The target was the Gnk2-homologous domain of Arabidopsis thaliana putative cysteine-rich repeat secretory protein 20.

Target sequence: YLQHKCIVSEGKYQPGSVYEKNLNIIIRASSAGDFRSGFDLVFRGKGSNFVTLMYQCRGDSYWSRCRSCYTTALSALRKRCSRNKGGIIWYDQCLMEISSIRN

Starting minibinder: SIKRVLKIIKIYLNALANSEKKFSKIIKKKAKKADDEDDKEQIENAKKAFKRLQKHSFEFMGEMLKNA

Predicted structure:
Amino acid sequence: YLQHKCIVSEGKYQPGSVYEKNLNIIIRASSAGDFRSGFDLVFRGKGSNFVTLMYQCRGDSYWSRCRSCYTTALSALRKRCSRNKGGIIWYDQCLMEISSIRN
Amino acid sequence: SIKRVLKIIKIYLNALANSEKKFSKIIKKKAKKADDEDDKEQIENAKKAFKRLQKHSFEFMGEMLKNA
Repeated sequence: YLQHKCIVSEGKYQPGSVYEKNLNIIIRASSAGDFRSGFDLVFRGKGSNFVTLMYQCRGDSYWSRCRSCYTTALSALRKRCSRNKGGIIWYDQCLMEISSIRN
Repeated sequence: SIKRVLKIIKIYLNALANSEKKFSKIIKKKAKKADDEDDKEQIENAKKAFKRLQKHSFEFMGEMLKNA
């Protein structure tokens, strides 16, 4: 762990909302992705329900190290920025952003 | 120590350069398949999200140097 930032200006989402459903879908999609490339971008939704997830592993991370860092970063980001629409977390092995991009 | 901070910054500059290349490739592929205004809006929003990731990462590195 190096640092995190909760993007407070994007606000929070409500449990059971369409935003949360979209977030869970992109988490599932990115979790099933190709960690061998070390990067993924997944997004879903429209307008206020738009959400993105991005991660980048180090260039020397193997798929298992990248997956392990992704899992750790996702869990920590959701805990540290509970129900925030946006957040960024930085680790030695990877970085992750979840964002709504709504102003 | 400043040596530790410079090592972390080097790691992140490499990671951001890699992410920019891979992001561009994914976005180019998605743009070729975009066939309506909702797809195009999603692509533009994803570009904004990536620019913000870069901005916050540079700010993070700057704060590490300032506090080193």

All structures and binding effects described here were computed rather than measured.

The S19Y+K30D+A49V variant was predicted to engage the target far less strongly than the starting design, which remained the current lead. Binder Ser19 had rested against target Phe39 and Gln56, Lys30 against Phe43, and Ala49 against Ile101. The variant could not be placed reliably, so crowding by the new tyrosine was only a possible cause.

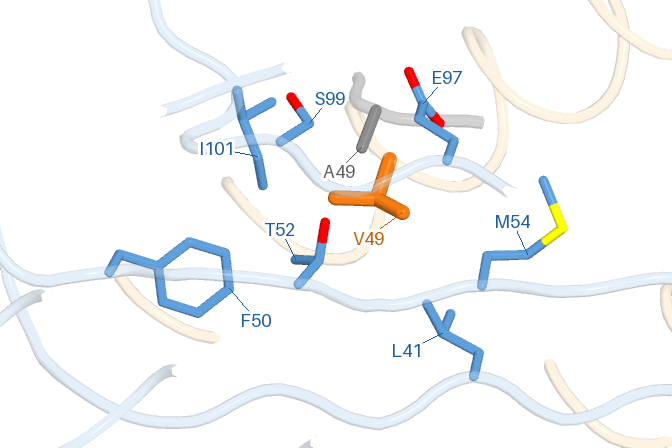
A49V, with the old side chain gray, the new one orange, and target residues including Met54 and Ile101 blue. Each close-up shows one of several predicted models, with close polar atoms joined by dashes; the description keeps to bonds found in a majority of the models.

When F23I+I27L+E59Y was introduced, the modelled complex was weaker. Binder Ile23 kept target Phe39 and Leu41 but lacked phenylalanine's reach to Met54, while Leu27 only grazed target Leu41, where isoleucine had packed. Binder Tyr59 found no steady partner. Thinner hydrophobic packing along the first helix may explain the loss.

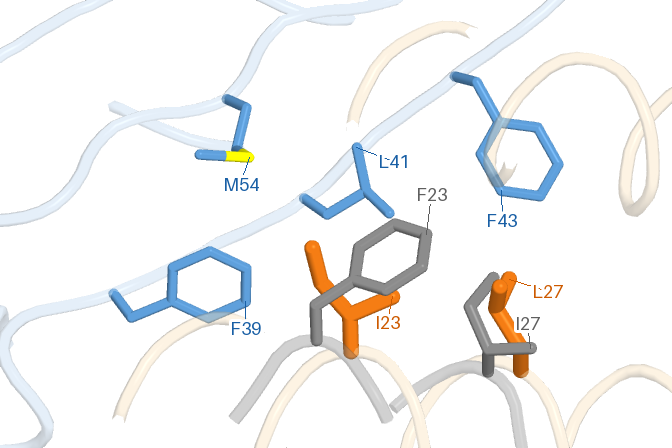
F23I+I27L beside target Phe39, Leu41, Phe43 and Met54.

S19W+Q42W was expected to weaken the complex greatly. Binder Gln42 had lain against target Phe43 and Phe50 and hydrogen-bonded to the Gly45 backbone. Tryptophan may have been too bulky there or in place of binder Ser19, but no dependable structure emerged to show which.

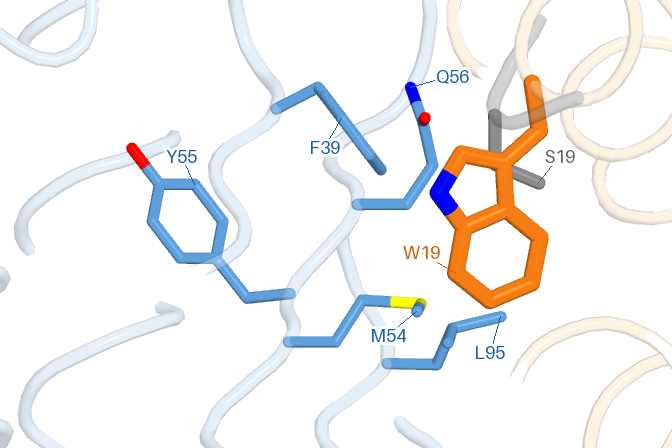
S19W beside target Phe39, Met54, Gln56 and Leu95.

In predicted binding, the K22Y+K48M+A49F variant was probably impaired. Binder Phe49 spread beyond target Ile101 onto strand residues including Leu41, Met54 and Glu97, and Met48 kept Ile101. However, binder Tyr22 lacked lysine's hydrogen bond to the target Ser37 backbone, and binder Phe23 left target Phe39. The added packing seemingly came at the expense of existing interactions.

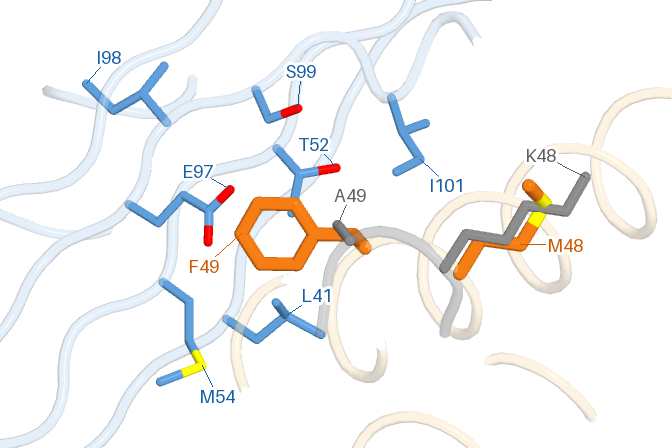
A49F+K48M beside target Leu41, Met54, Glu97 and Ile101.

S19H+A49K seemed to hurt computed binding severely, leaving no trustworthy model of the complex. Both substitutions enlarged small binder residues at the interface, and lysine added a charge where alanine had touched hydrophobic target Ile101. Either crowding or charge burial could have been responsible.

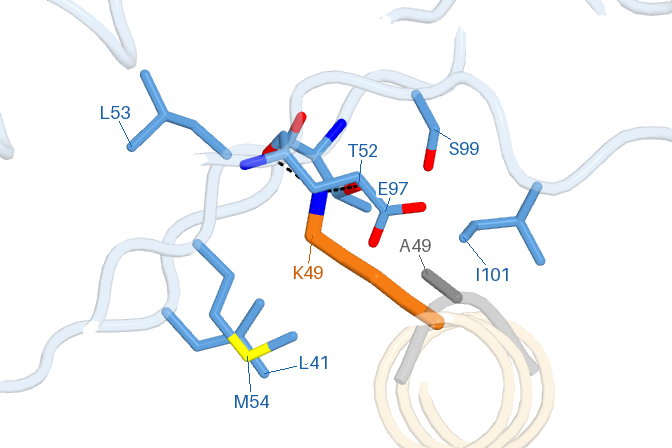
A49K beside target Thr52, Met54, Glu97 and Ile101.

The N18L+A49Y variant was predicted to hold the target less strongly than the current lead. Binder position 18 stayed peripheral, while Tyr49 covered the same patch as Phe49 and hydrogen-bonded to the backbone of target Met54 and Glu97. Yet binder Phe23 and Ile26 both lost target Phe39, suggesting that a large ring on the second helix disturbed the seating of the first.

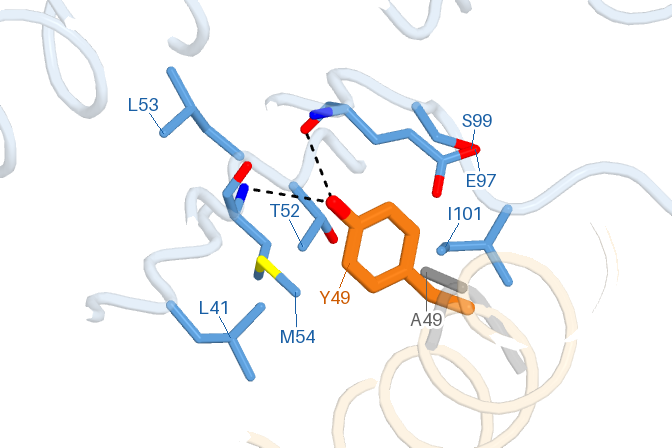
A49Y beside target Leu41, Met54, Glu97 and Ser99.

With A46L+R52Q, the modelled complex was far tighter, and this variant became the current lead. Binder Leu46 reached target Leu41 and Phe50 as well as Phe43. Binder Gln52 replaced arginine's salt bridges to target Glu10 and Glu97 with hydrogen bonds, kept the bond to Ser99, and packed against Ile7 and Ile101. A shorter, neutral amide may suit this mixed polar and hydrophobic patch, although neither substitution was tested alone.

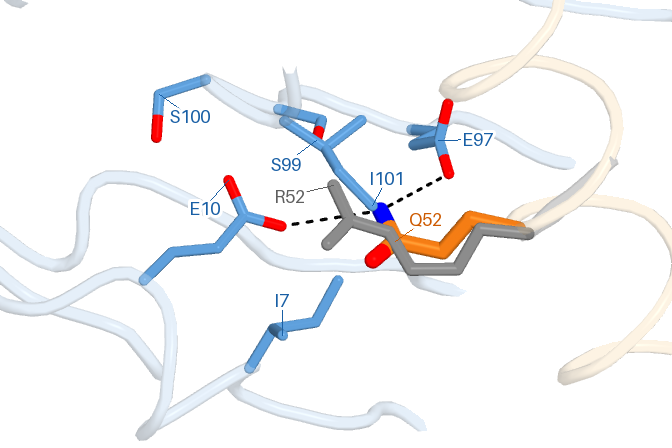
R52Q beside target Ile7, Glu10, Glu97, Ser99 and Ile101.

S19H+L53K was expected to loosen the complex markedly. Binder His19 still met target Phe39 and Gln56. Binder Lys53 formed a salt bridge with target Glu97 but abandoned leucine's contacts with Ile88 and Leu95, and the whole binder shifted. Burying a charge means stripping away its water, a cost the new polar bonds may not have repaid.

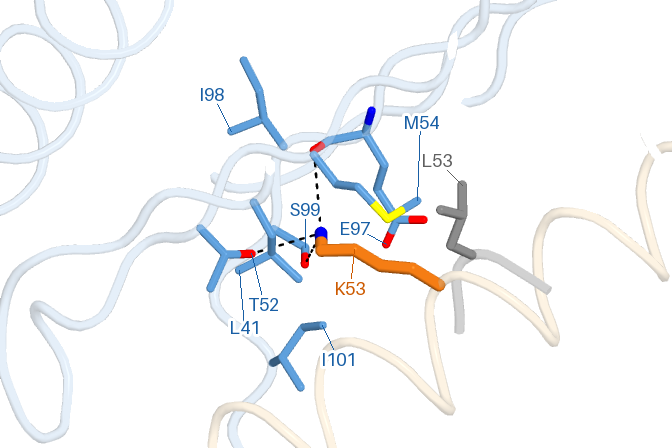
L53K beside target Thr52, Met54, Glu97 and Ser99.

Predicted binding of the N18Q+N45Y variant was essentially unchanged, so the current lead stood. Binder Gln18 remained marginal. Binder Tyr45 kept target Phe50 and gained Ile101, giving up asparagine's contact with Arg102 and hydrogen bond to the Asn103 backbone, apparently an even exchange.

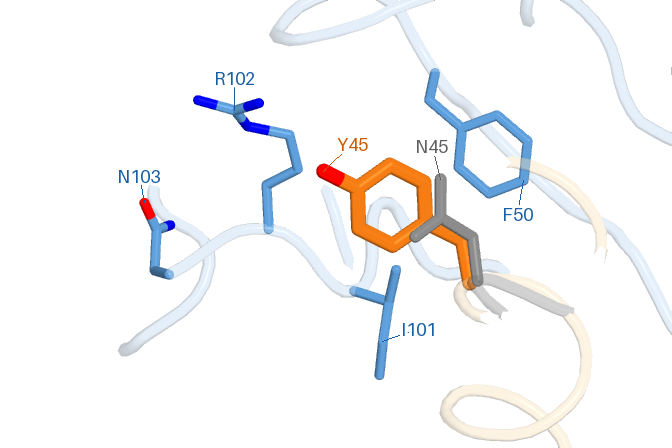
N45Y beside target Phe50, Ile101, Arg102 and Asn103.

K22F+Q52M+S57M appeared to damage computed binding badly. Each substitution removed hydrogen bonding: from binder Lys22 to the target Ser37 backbone, from Gln52 to target Glu10, Glu97 and Ser99, and from Ser57 to target Trp90. The nonpolar replacements still touched the target but probably left some of its polar groups unsatisfied.

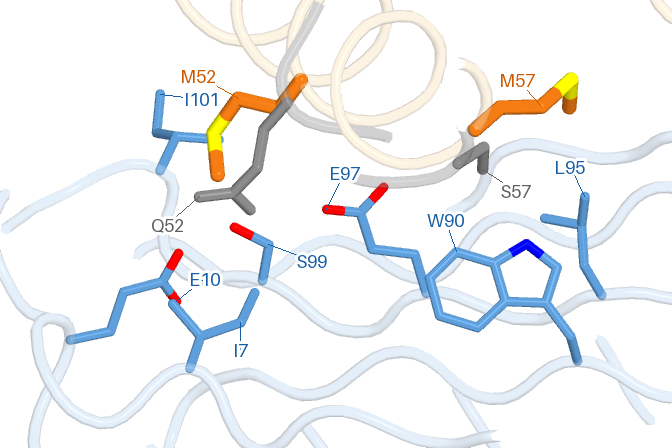
Q52M+S57M beside target Glu10, Trp90, Leu95, Glu97 and Ile101.

The A15M+S19A variant was predicted to engage the target more strongly than the current lead, and replaced it. Binder Ala15 had merely brushed target Gln56, whereas the long, flexible Met15 lay against Gln56, Cys57, Arg58, Cys94 and Leu95. Binder Ala19 preserved serine's contacts, including the hydrogen bond to target Gln56, which came from the binder backbone and needed no hydroxyl. Better filling of this region was a plausible explanation for the pair's gain.

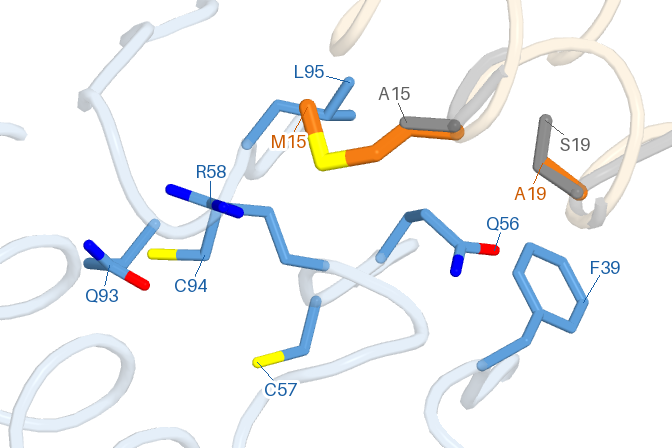
A15M+S19A beside target Phe39, Gln56, Arg58, Cys94 and Leu95.

When L16Y+F60L was introduced, the computed complex was weaker. Binder Tyr16 lost leucine's faint contact with target Leu95. Binder Leu60 retained target Gln3 and Trp90 but not Leu2, which binder Ile8 also released. Uncovering this hydrophobic residue may have contributed.

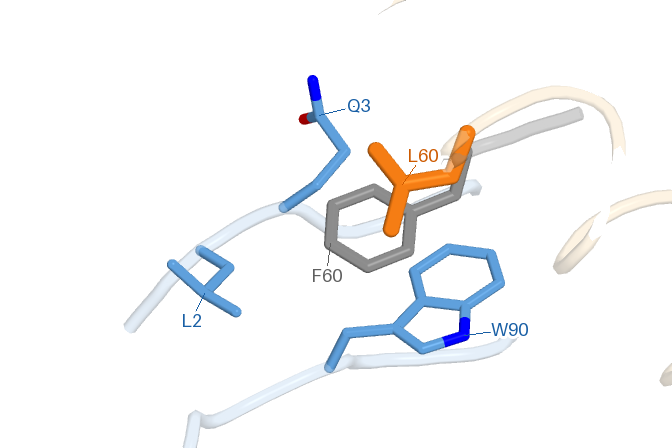
F60L beside target Leu2, Gln3 and Trp90.

E44K+L46P was expected to weaken the complex. Binder position 44 had little contact before and nothing steady afterward, while Pro46 kept leucine's target partners Leu41, Phe43 and Phe50. Proline lacks the amide hydrogen that a helix needs, and local distortion could explain why binder Gln42 lost target Phe43 and binder Asp38 lost its salt bridge to target Lys46.

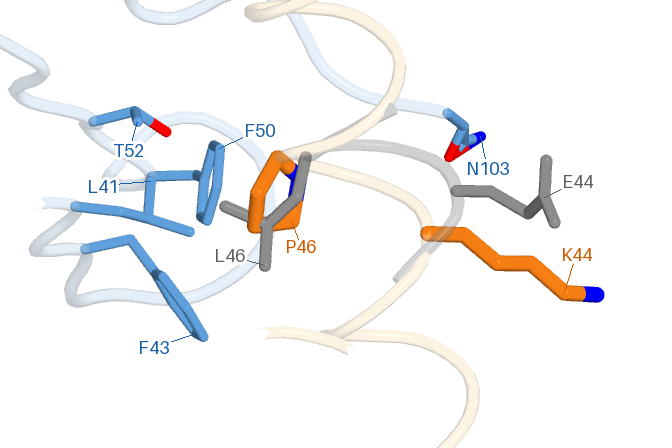
L46P+E44K beside target Leu41, Phe43, Phe50 and Asn103.

In predicted binding, the Y12L+I26K+L46A variant was slightly improved, and it became the current lead. Binder Leu12 kept target Leu2 and Trp90 but gave up tyrosine's hydrogen bonds to the Tyr91 and Cys94 backbones, and binder Leu16 took over its contact with target Leu95. Binder Lys26 exchanged target Phe39 for a salt bridge with Asp40 while still lying against Leu41. The restored binder Ala46 touched only target Phe43. The new charge pair may have helped offset these losses.

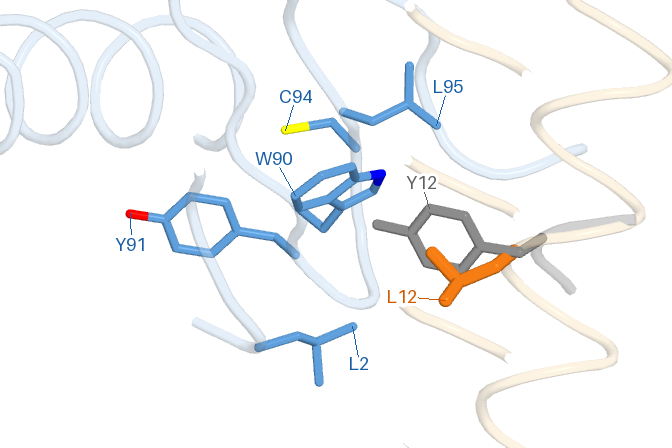
Y12L beside target Leu2, Trp90, Tyr91, Cys94 and Leu95.

The best design overall carried Y12L+A15M+S19A+I26K+R52Q and was predicted to bind far better than the start.

Final minibinder: SIKRVLKIIKILLNMLANAEKKFSKKIKKKAKKADDEDDKEQIENAKKAFKQLQKHSFEFMGEMLKNA

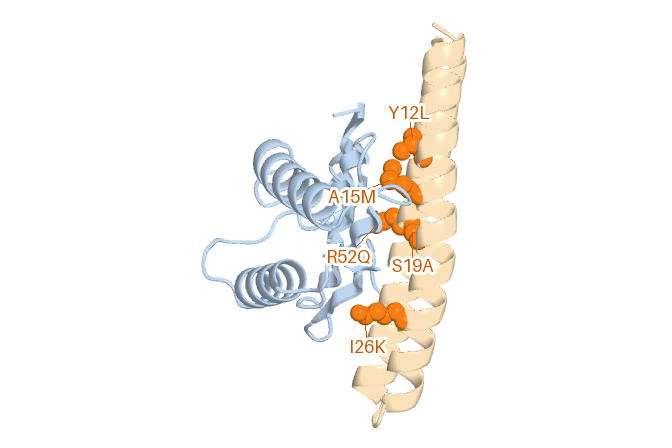
The final complex, with the target pale blue, the binder pale orange, and side chains that differ from the start as orange spheres.

The predictions favored hydrophobic coverage of the target's strands: binder Leu12 and Phe60 over target Leu2 and Trp90, Met15 over Cys94 and Leu95, Phe23 over Phe39 and Leu41, and Leu53 over Ile88 and Leu95. Around these they favored matched polar groups, with binder Gln52 bonding to target Glu10, Glu97 and Ser99, Lys22 to the Ser37 backbone, Lys26 to Asp40, and Ser57 to Trp90. Binder positions 19 and 49 fared best when small, and position 46 accepted alanine or leucine.

Because substitutions came in groups, each of these preferences remained an inference. On the same terms, the predictions argued against bulk at binder positions 19 and 49, smaller side chains at 23 and 60, lysine at 53, proline at 46, and nonpolar replacements for the hydrogen-bonding residues at 22, 52 and 57.